User: The target is a Rieske domain-containing protein from unclassified candidate division Zixibacteria.
Target sequence: MSNFITVAKTQELKPGFIRSFQVKGKSIALYNCNGKFYATSNICQHEGGFLDEGELTGNVIMCPLHGWEYNVETGECLTAPGADLRTYSLQIVGDEIQIAVE
Starting minibinder: DGLSLEERVERLYRKHARAFLRFLENLTRRTLRALGIDPDDERAREAVFERLSRKRGKAFMRNLVRAARAEQ

The predicted pose of the binder on its target:
């Protein structure tokens, strides 16, 4: 079991917004989708665009470089089957958002 | 010595701009279809493309600058 690391507090990320964090050398995106939080790699699988600057609609993030789309809950790439994003385990403890990174 | 930040941004722009424009064109047609407008209507395409280009061009350029800084 990986150790959870606090990356933000729930009130710091409004619904519909994205924040990225460097955790153990990885760029990780944190999304608030209508009060539910998810975490994925911040790096688009296509050409390395930063997803935290993309367009979040519901549970779908669209990369700002070339519009590749991913489901942030599952990591599934909706544009190119098989090019899925890594997702990270996330828990809320009090008002702390914690992510497990290997 | 490597490239300046400006030179790195220009290189990344040249690498990505064509695919970005194709993305904007595809997004424009998708938007028109969602609105019930003929995606081949030239005036509607031009208007929607301009609006999307302004909004998404800012995010695109911020992404290029951020990528260029990360290369250093």
């Amino acid at each position: 079991m990986s150790n959870f690391i606090t990356v933000a507090k729930t009130q710091e990320l409004k619904p519909g917004f994205i924040r990225s964090f460097q955790v153990k050398g990885k760029s990780i995106a944190l999304y608030n989708c209508n009060g539910k939080f998810y975490a994925t790699s911040n790096i688009c699988q296509h050409e390395g665009g930063f997803l935290d600057e993309g367009e979040l609609t519901g549970n779908v993030i669209m990369c700002p470089l070339h519009g590749w789309e991913y489901n942030v809950e599952t990591g599934e790439c909706l544009t190119a089957p098989g090019a899925d994003l890594r997702t990270y385990s996330l828990q809320i403890v009090g008002d702390e958002i914690q992510i497990a990174v290997e | 010595d490597g490239l300046s930040l400006e030179e790195r941004v220009e290189r990344l722009y040249r690498k990505h701009a064509r695919a970005f424009l194709r993305f904007l064109e595809n997004l424009t047609r998708r938007t028109l279809r969602a609105l019930g407008i003929d995606p081949d209507d030239e005036r509607a395409r031009e208007a929607v493309f301009e609006r999307l280009s302004r909004k998404r061009g800012k995010a695109f350029m911020r992404n290029l600058v951020r990528a260029a800084r990360a290369e250093q």

Expert: Every structure, gain and loss discussed here is a computational estimate, not a measurement.

User: What do H16N, A19E and N63T do? Binder H16 and A19 lie against target H66, with H16 also hydrogen-bonding to it and touching E47. Binder N63 hydrogen-bonds to target E53 and the F50 backbone.

Expert: They give a predicted gain, and this mutant becomes the working design. N16 adds a backbone hydrogen bond with target H66, and E19 bonds to target H46. T63 gives up asparagine's hydrogen bonds but stays against target G49, P64 and L65, while binder A67 meets target F50. The new polar contacts may help, though no replacement is tested alone.

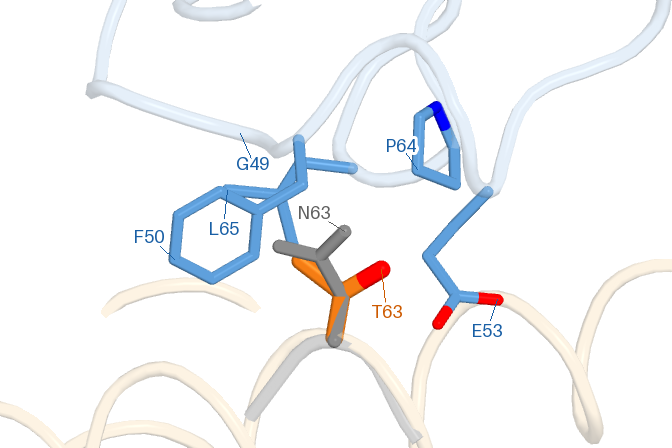
N63T near target F50, E53, P64 and L65, with the old side chain gray, the new one orange and target residues blue. Here and below, any dashes link polar atoms that lie close in one sampled model; a bond that most other predictions lack is treated as absent in the text.

User: Next are F20V, F23Y and F60Q. Binder F20 grazes target P64, L65 and H66; F23 rests on target M62, H66 and G67, and F60 on target L65.

Expert: This scores far below the working design, with no reliable binding pose. Swapping F60 for polar glutamine may remove a useful nonpolar partner for target L65.

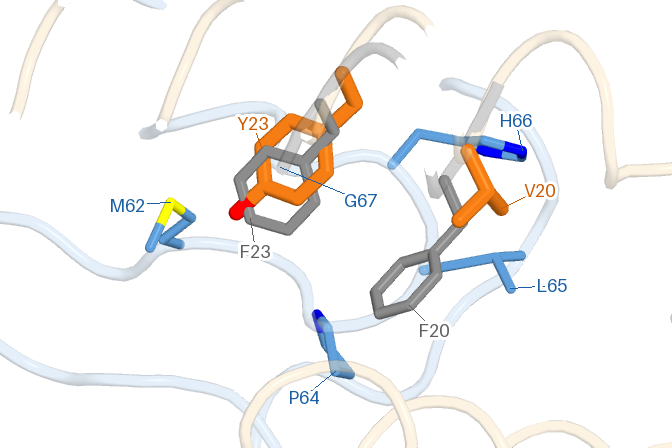
F23Y and F20V beside target M62, L65 and H66.

User: And F20Y, R62N and R66W? Besides F20's light contact, binder R62 forms a salt bridge with target E53, and R66 bridges target D52 and E53, bonds to S20 and covers F50.

Expert: The calculation strongly disfavors them and cannot place the binder confidently. Removing positive charge opposite the acidic pair is a likely cause.

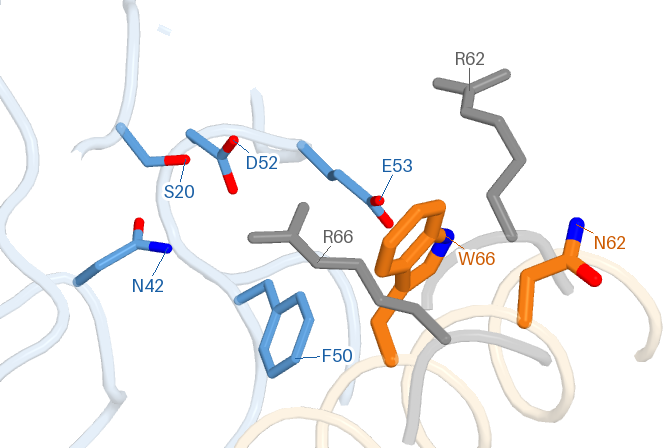
R66W and R62N near target F50, D52 and E53.

User: What about E19K, F20L and R66K? These alter E19's bond to target H46, F20's light contact and R66's salt bridges.

Expert: The predicted loss is large, and the pose uncertain. Lysine keeps the charge at 66 but lacks arginine's flat, hydrogen-bonding end group. That could matter, as could either accompanying replacement.

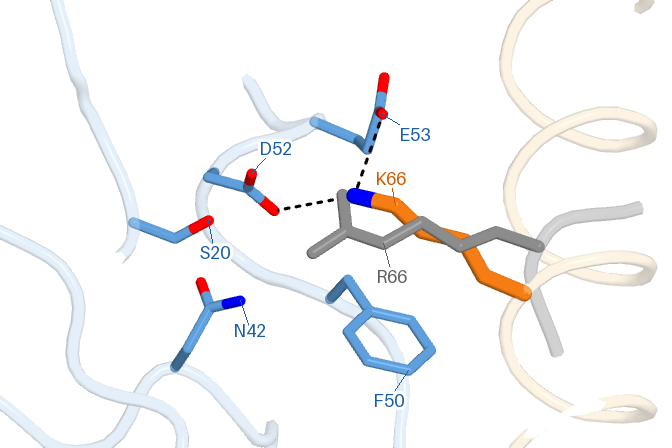
R66K near target F50, D52 and E53.

User: How does F23Q with R62L fare? The binder's ring lies on target M62, H66 and G67, and its arginine pairs with target E53.

Expert: It scores far below the working design, without a dependable pose. Leucine cannot form that salt bridge, though F23Q may contribute too.

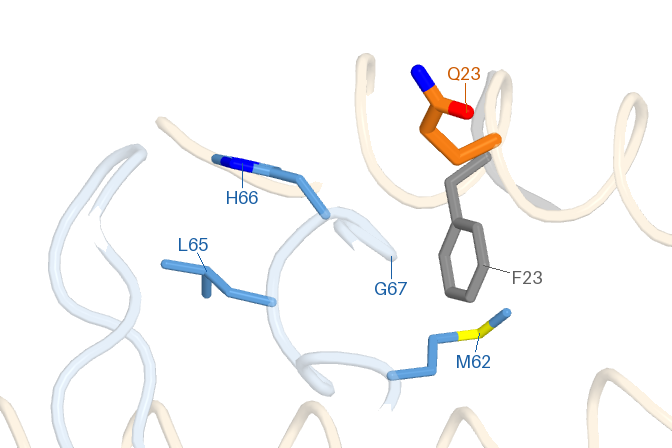
F23Q beside target M62, H66 and G67.

User: Take K15I and N16V. Binder K15 pairs with target E47, and N16 hydrogen-bonds to target H66.

Expert: These are heavily disfavored by the calculation, and no convincing complex emerges. Neither nonpolar side chain can hydrogen-bond, which probably suits this polar target loop poorly.

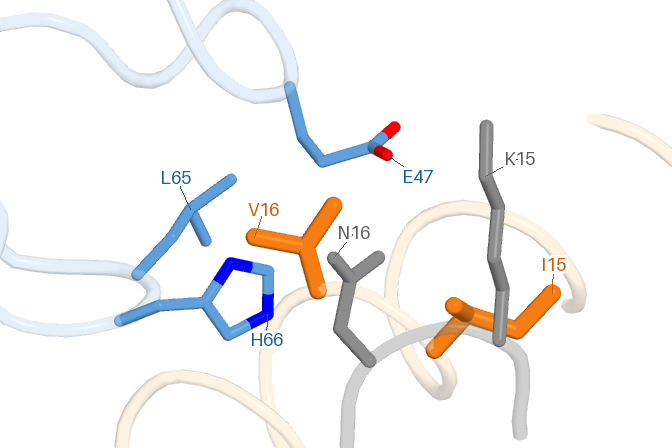
N16V and K15I, overlaid on the earlier pose, near target E47 and H66.

User: What of F23Y, A59H and R62V? Binder F23 covers target M62, H66 and G67, A59 skims target E53 and P64, and R62 bridges to target E53.

Expert: They bring a large predicted loss and an unresolved pose. Losing R62's charge is again a suspect, and histidine may be too bulky at 59.

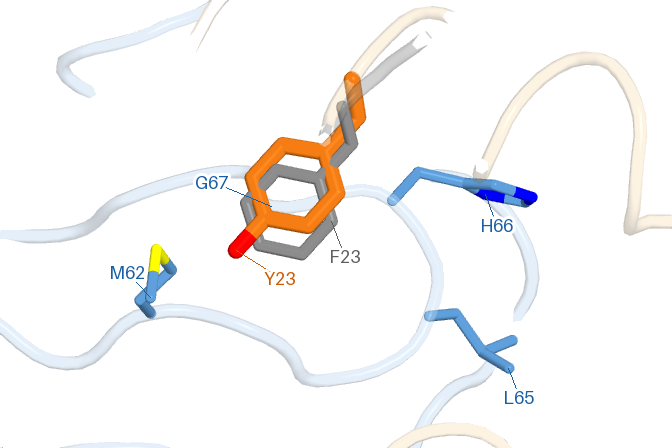
F23Y beside target M62, H66 and G67.

User: Suppose we make E19L and R30K. Binder E19 bonds to target H46 and touches H66, while R30 pairs with target E69.

Expert: This mutant scores below the working design. L19 still touches target H66 but loses the H46 bond, and K30 hardly reaches target E69. Lysine's shorter reach may be part of the cost.

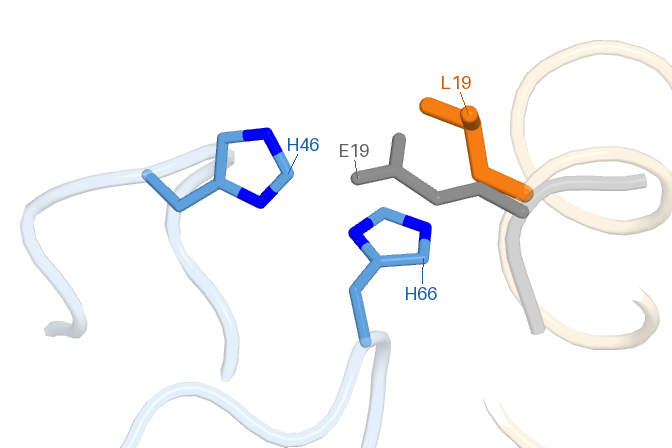
E19L beside target H46 and H66.

User: And L27P, K55A and R56Q? Binder L27 brushes target M62, while K55 forms a salt bridge with target E55 and R56 leans on it.

Expert: The calculation strongly disfavors this set, leaving the pose in doubt. Proline probably disrupts the first helix, and alanine cannot preserve the salt bridge.

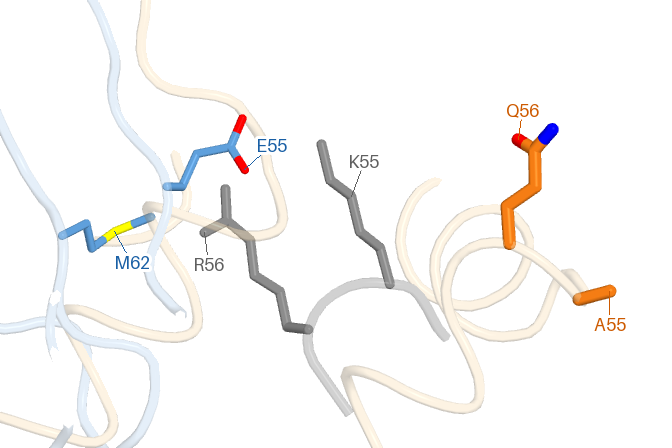
R56Q and K55A, overlaid on the earlier pose, near target E55 and M62.

User: Consider E19L, R56S and L64M. Binder E19 contacts target H46 and H66, R56 meets target E55, and L64 only grazes target L65.

Expert: The result is a large predicted loss with no trustworthy pose. E19L was compatible with a defined pose earlier, so suspicion falls on the other replacements. Serine may be too small to pack at 56.

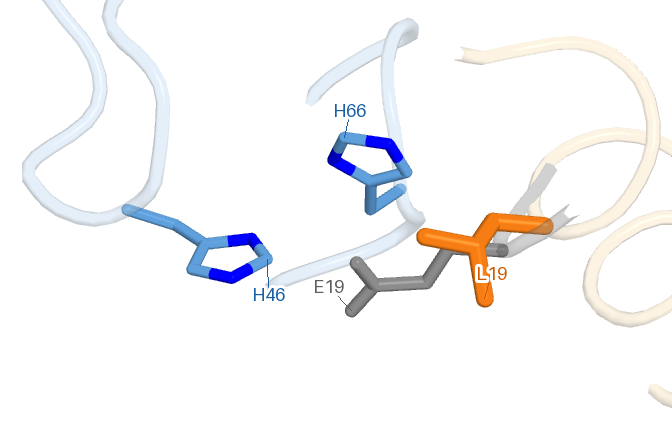
E19L near target H46 and H66.

User: What happens with F20S, R56P and F60H? Binder F20 skims target P64 through H66, R56 touches target E55, and F60 sits on target L65.

Expert: It scores far below the working design and has no clear placement. Proline may distort the second helix, while both phenylalanines give way to more polar residues.

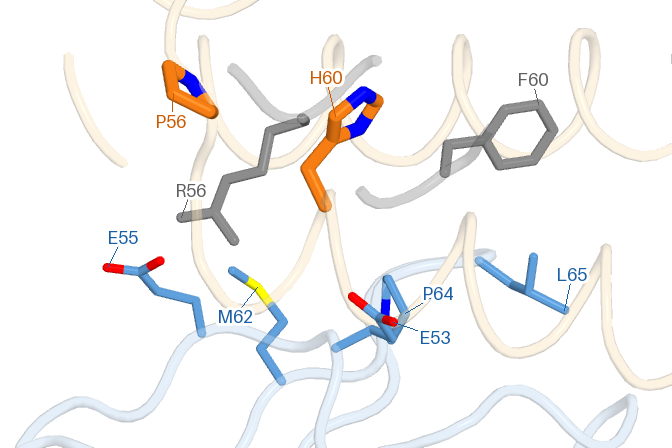
R56P and F60H, overlaid on the earlier pose, near target E55, M62 and L65.

User: How about F23R and A59S? Binder F23 lies across target M62, H66 and G67, and A59 is just within reach of target E53 and P64.

Expert: The pair is disfavored by the calculation. R23 bonds to the target H66 backbone but leaves M62 and G67, while S59 changes little. Binder K15 loses its bridge to target E47, and N16 its backbone bond with target H66. Arginine may unsettle those neighboring contacts.

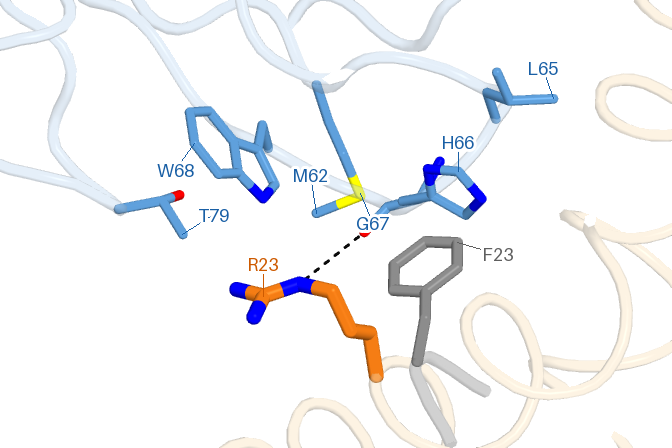
F23R near target M62, H66 and G67.

User: What do R56L and A67M do? Binder R56 rests against target E55, and A67 against target F50.

Expert: They score above the working design, so both are carried forward. L56 touches target M62 as well as E55, and M67 spans target F50 and L65. Binder N16 also meets target L65, while T63 leaves it. Broader hydrophobic packing is the likely benefit, though the credit cannot be divided.

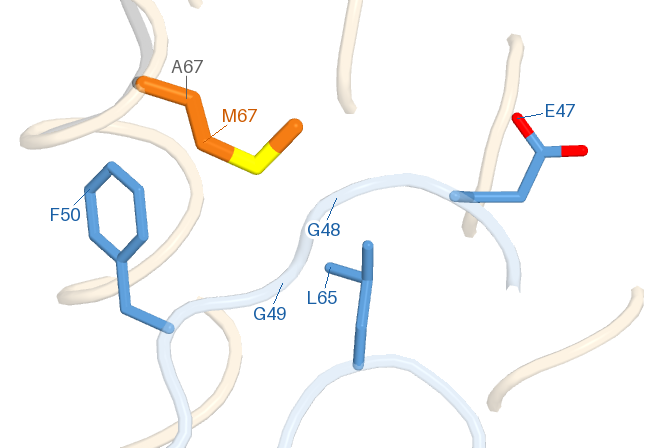
A67M beside target F50 and L65.

User: Then A59Y and R66I? Binder A59 brushes target E53 and P64; R66 lies on target F50 and bridges D52 and E53.

Expert: That is a large predicted loss. The binder adopts a different pose, where neither new residue holds a consistent target contact. Lost salt bridges, crowding by tyrosine or both could be responsible.

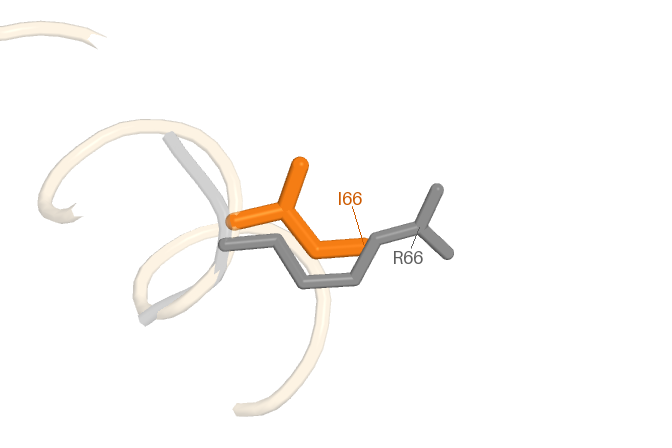
R66I, with the old binder overlaid on the new pose and no target residue near enough to draw.

User: What about E19R, F23N and K55R? Binder E19 bonds to target H46, F23 covers target M62, H66 and G67, and K55 pairs with target E55.

Expert: The calculation favors this mutant, making it the working design. R19 forms a salt bridge with target E47 as binder K15 loses its own, and R55 keeps the bridge to target E55. N23 touches only target H66, so the ring is dispensable here. Binder T63 regains target L65, while N16 packs less. Arginine may pair better with these glutamates, but the contacts alone do not clearly explain the gain.

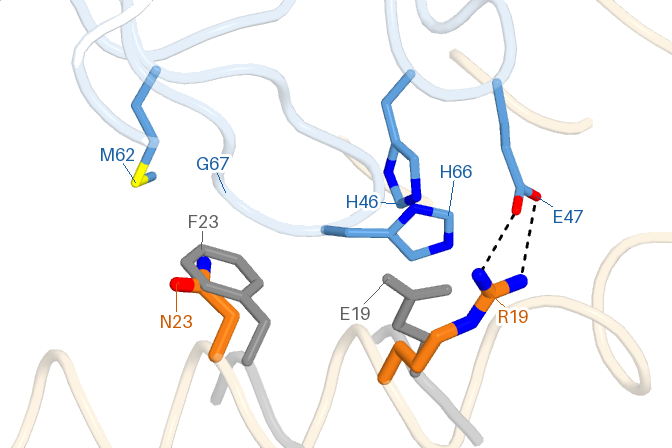
F23N and E19R near target H46, E47 and H66.

User: And N23T with R66Y? Binder N23 touches target H66, and R66 engages target F50, D52 and E53.

Expert: This scores far below the working design. The pose changes, and neither replacement keeps a stable target contact. Tyrosine's lack of positive charge is a plausible reason, though N23T may share the blame.

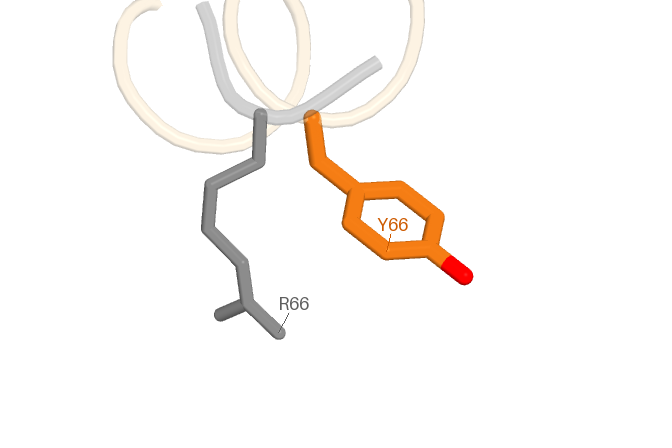
R66Y, with the old binder overlaid on the new pose and no target residue close enough to show.

User: Which design comes out best, and what does this target want?

Expert: The best carries H16N, A19R, F23N, K55R, R56L, N63T and A67M. It scores far above the start, with a confidently predicted interface.
Final sequence: DGLSLEERVERLYRKNARRFLRNLENLTRRTLRALGIDPDDERAREAVFERLSRRLGKAFMRTLVRMARAEQ

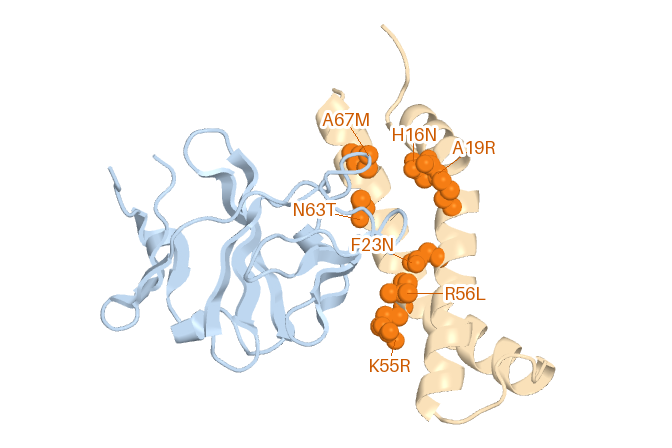
The final complex, with the target pale blue, the binder pale orange and side chains changed from the start as orange spheres.

The predictions favor arginines facing the target's acidic residues: binder R19 with E47, R30 with E69, R55 with E55, R62 with E53, and R66 with D52 and E53. They also favor hydrophobic packing, with binder L27 on target M62, L56 against target E55, F60 on target L65 and M67 across target F50 and L65. Compact polar residues complete the interface: binder N16 hydrogen-bonds to target H66, N23 rests against it, and T63 fits against target P64 and L65.

The calculations argue against helix prolines, nonpolar residues at binder 15 and 16 together, and bulky rings at 59. Every mutant replacing binder F20, F60, R62 or R66 is strongly disfavored, even with lysine at 66. Because replacements always come in groups, these preferences for individual positions remain inferences.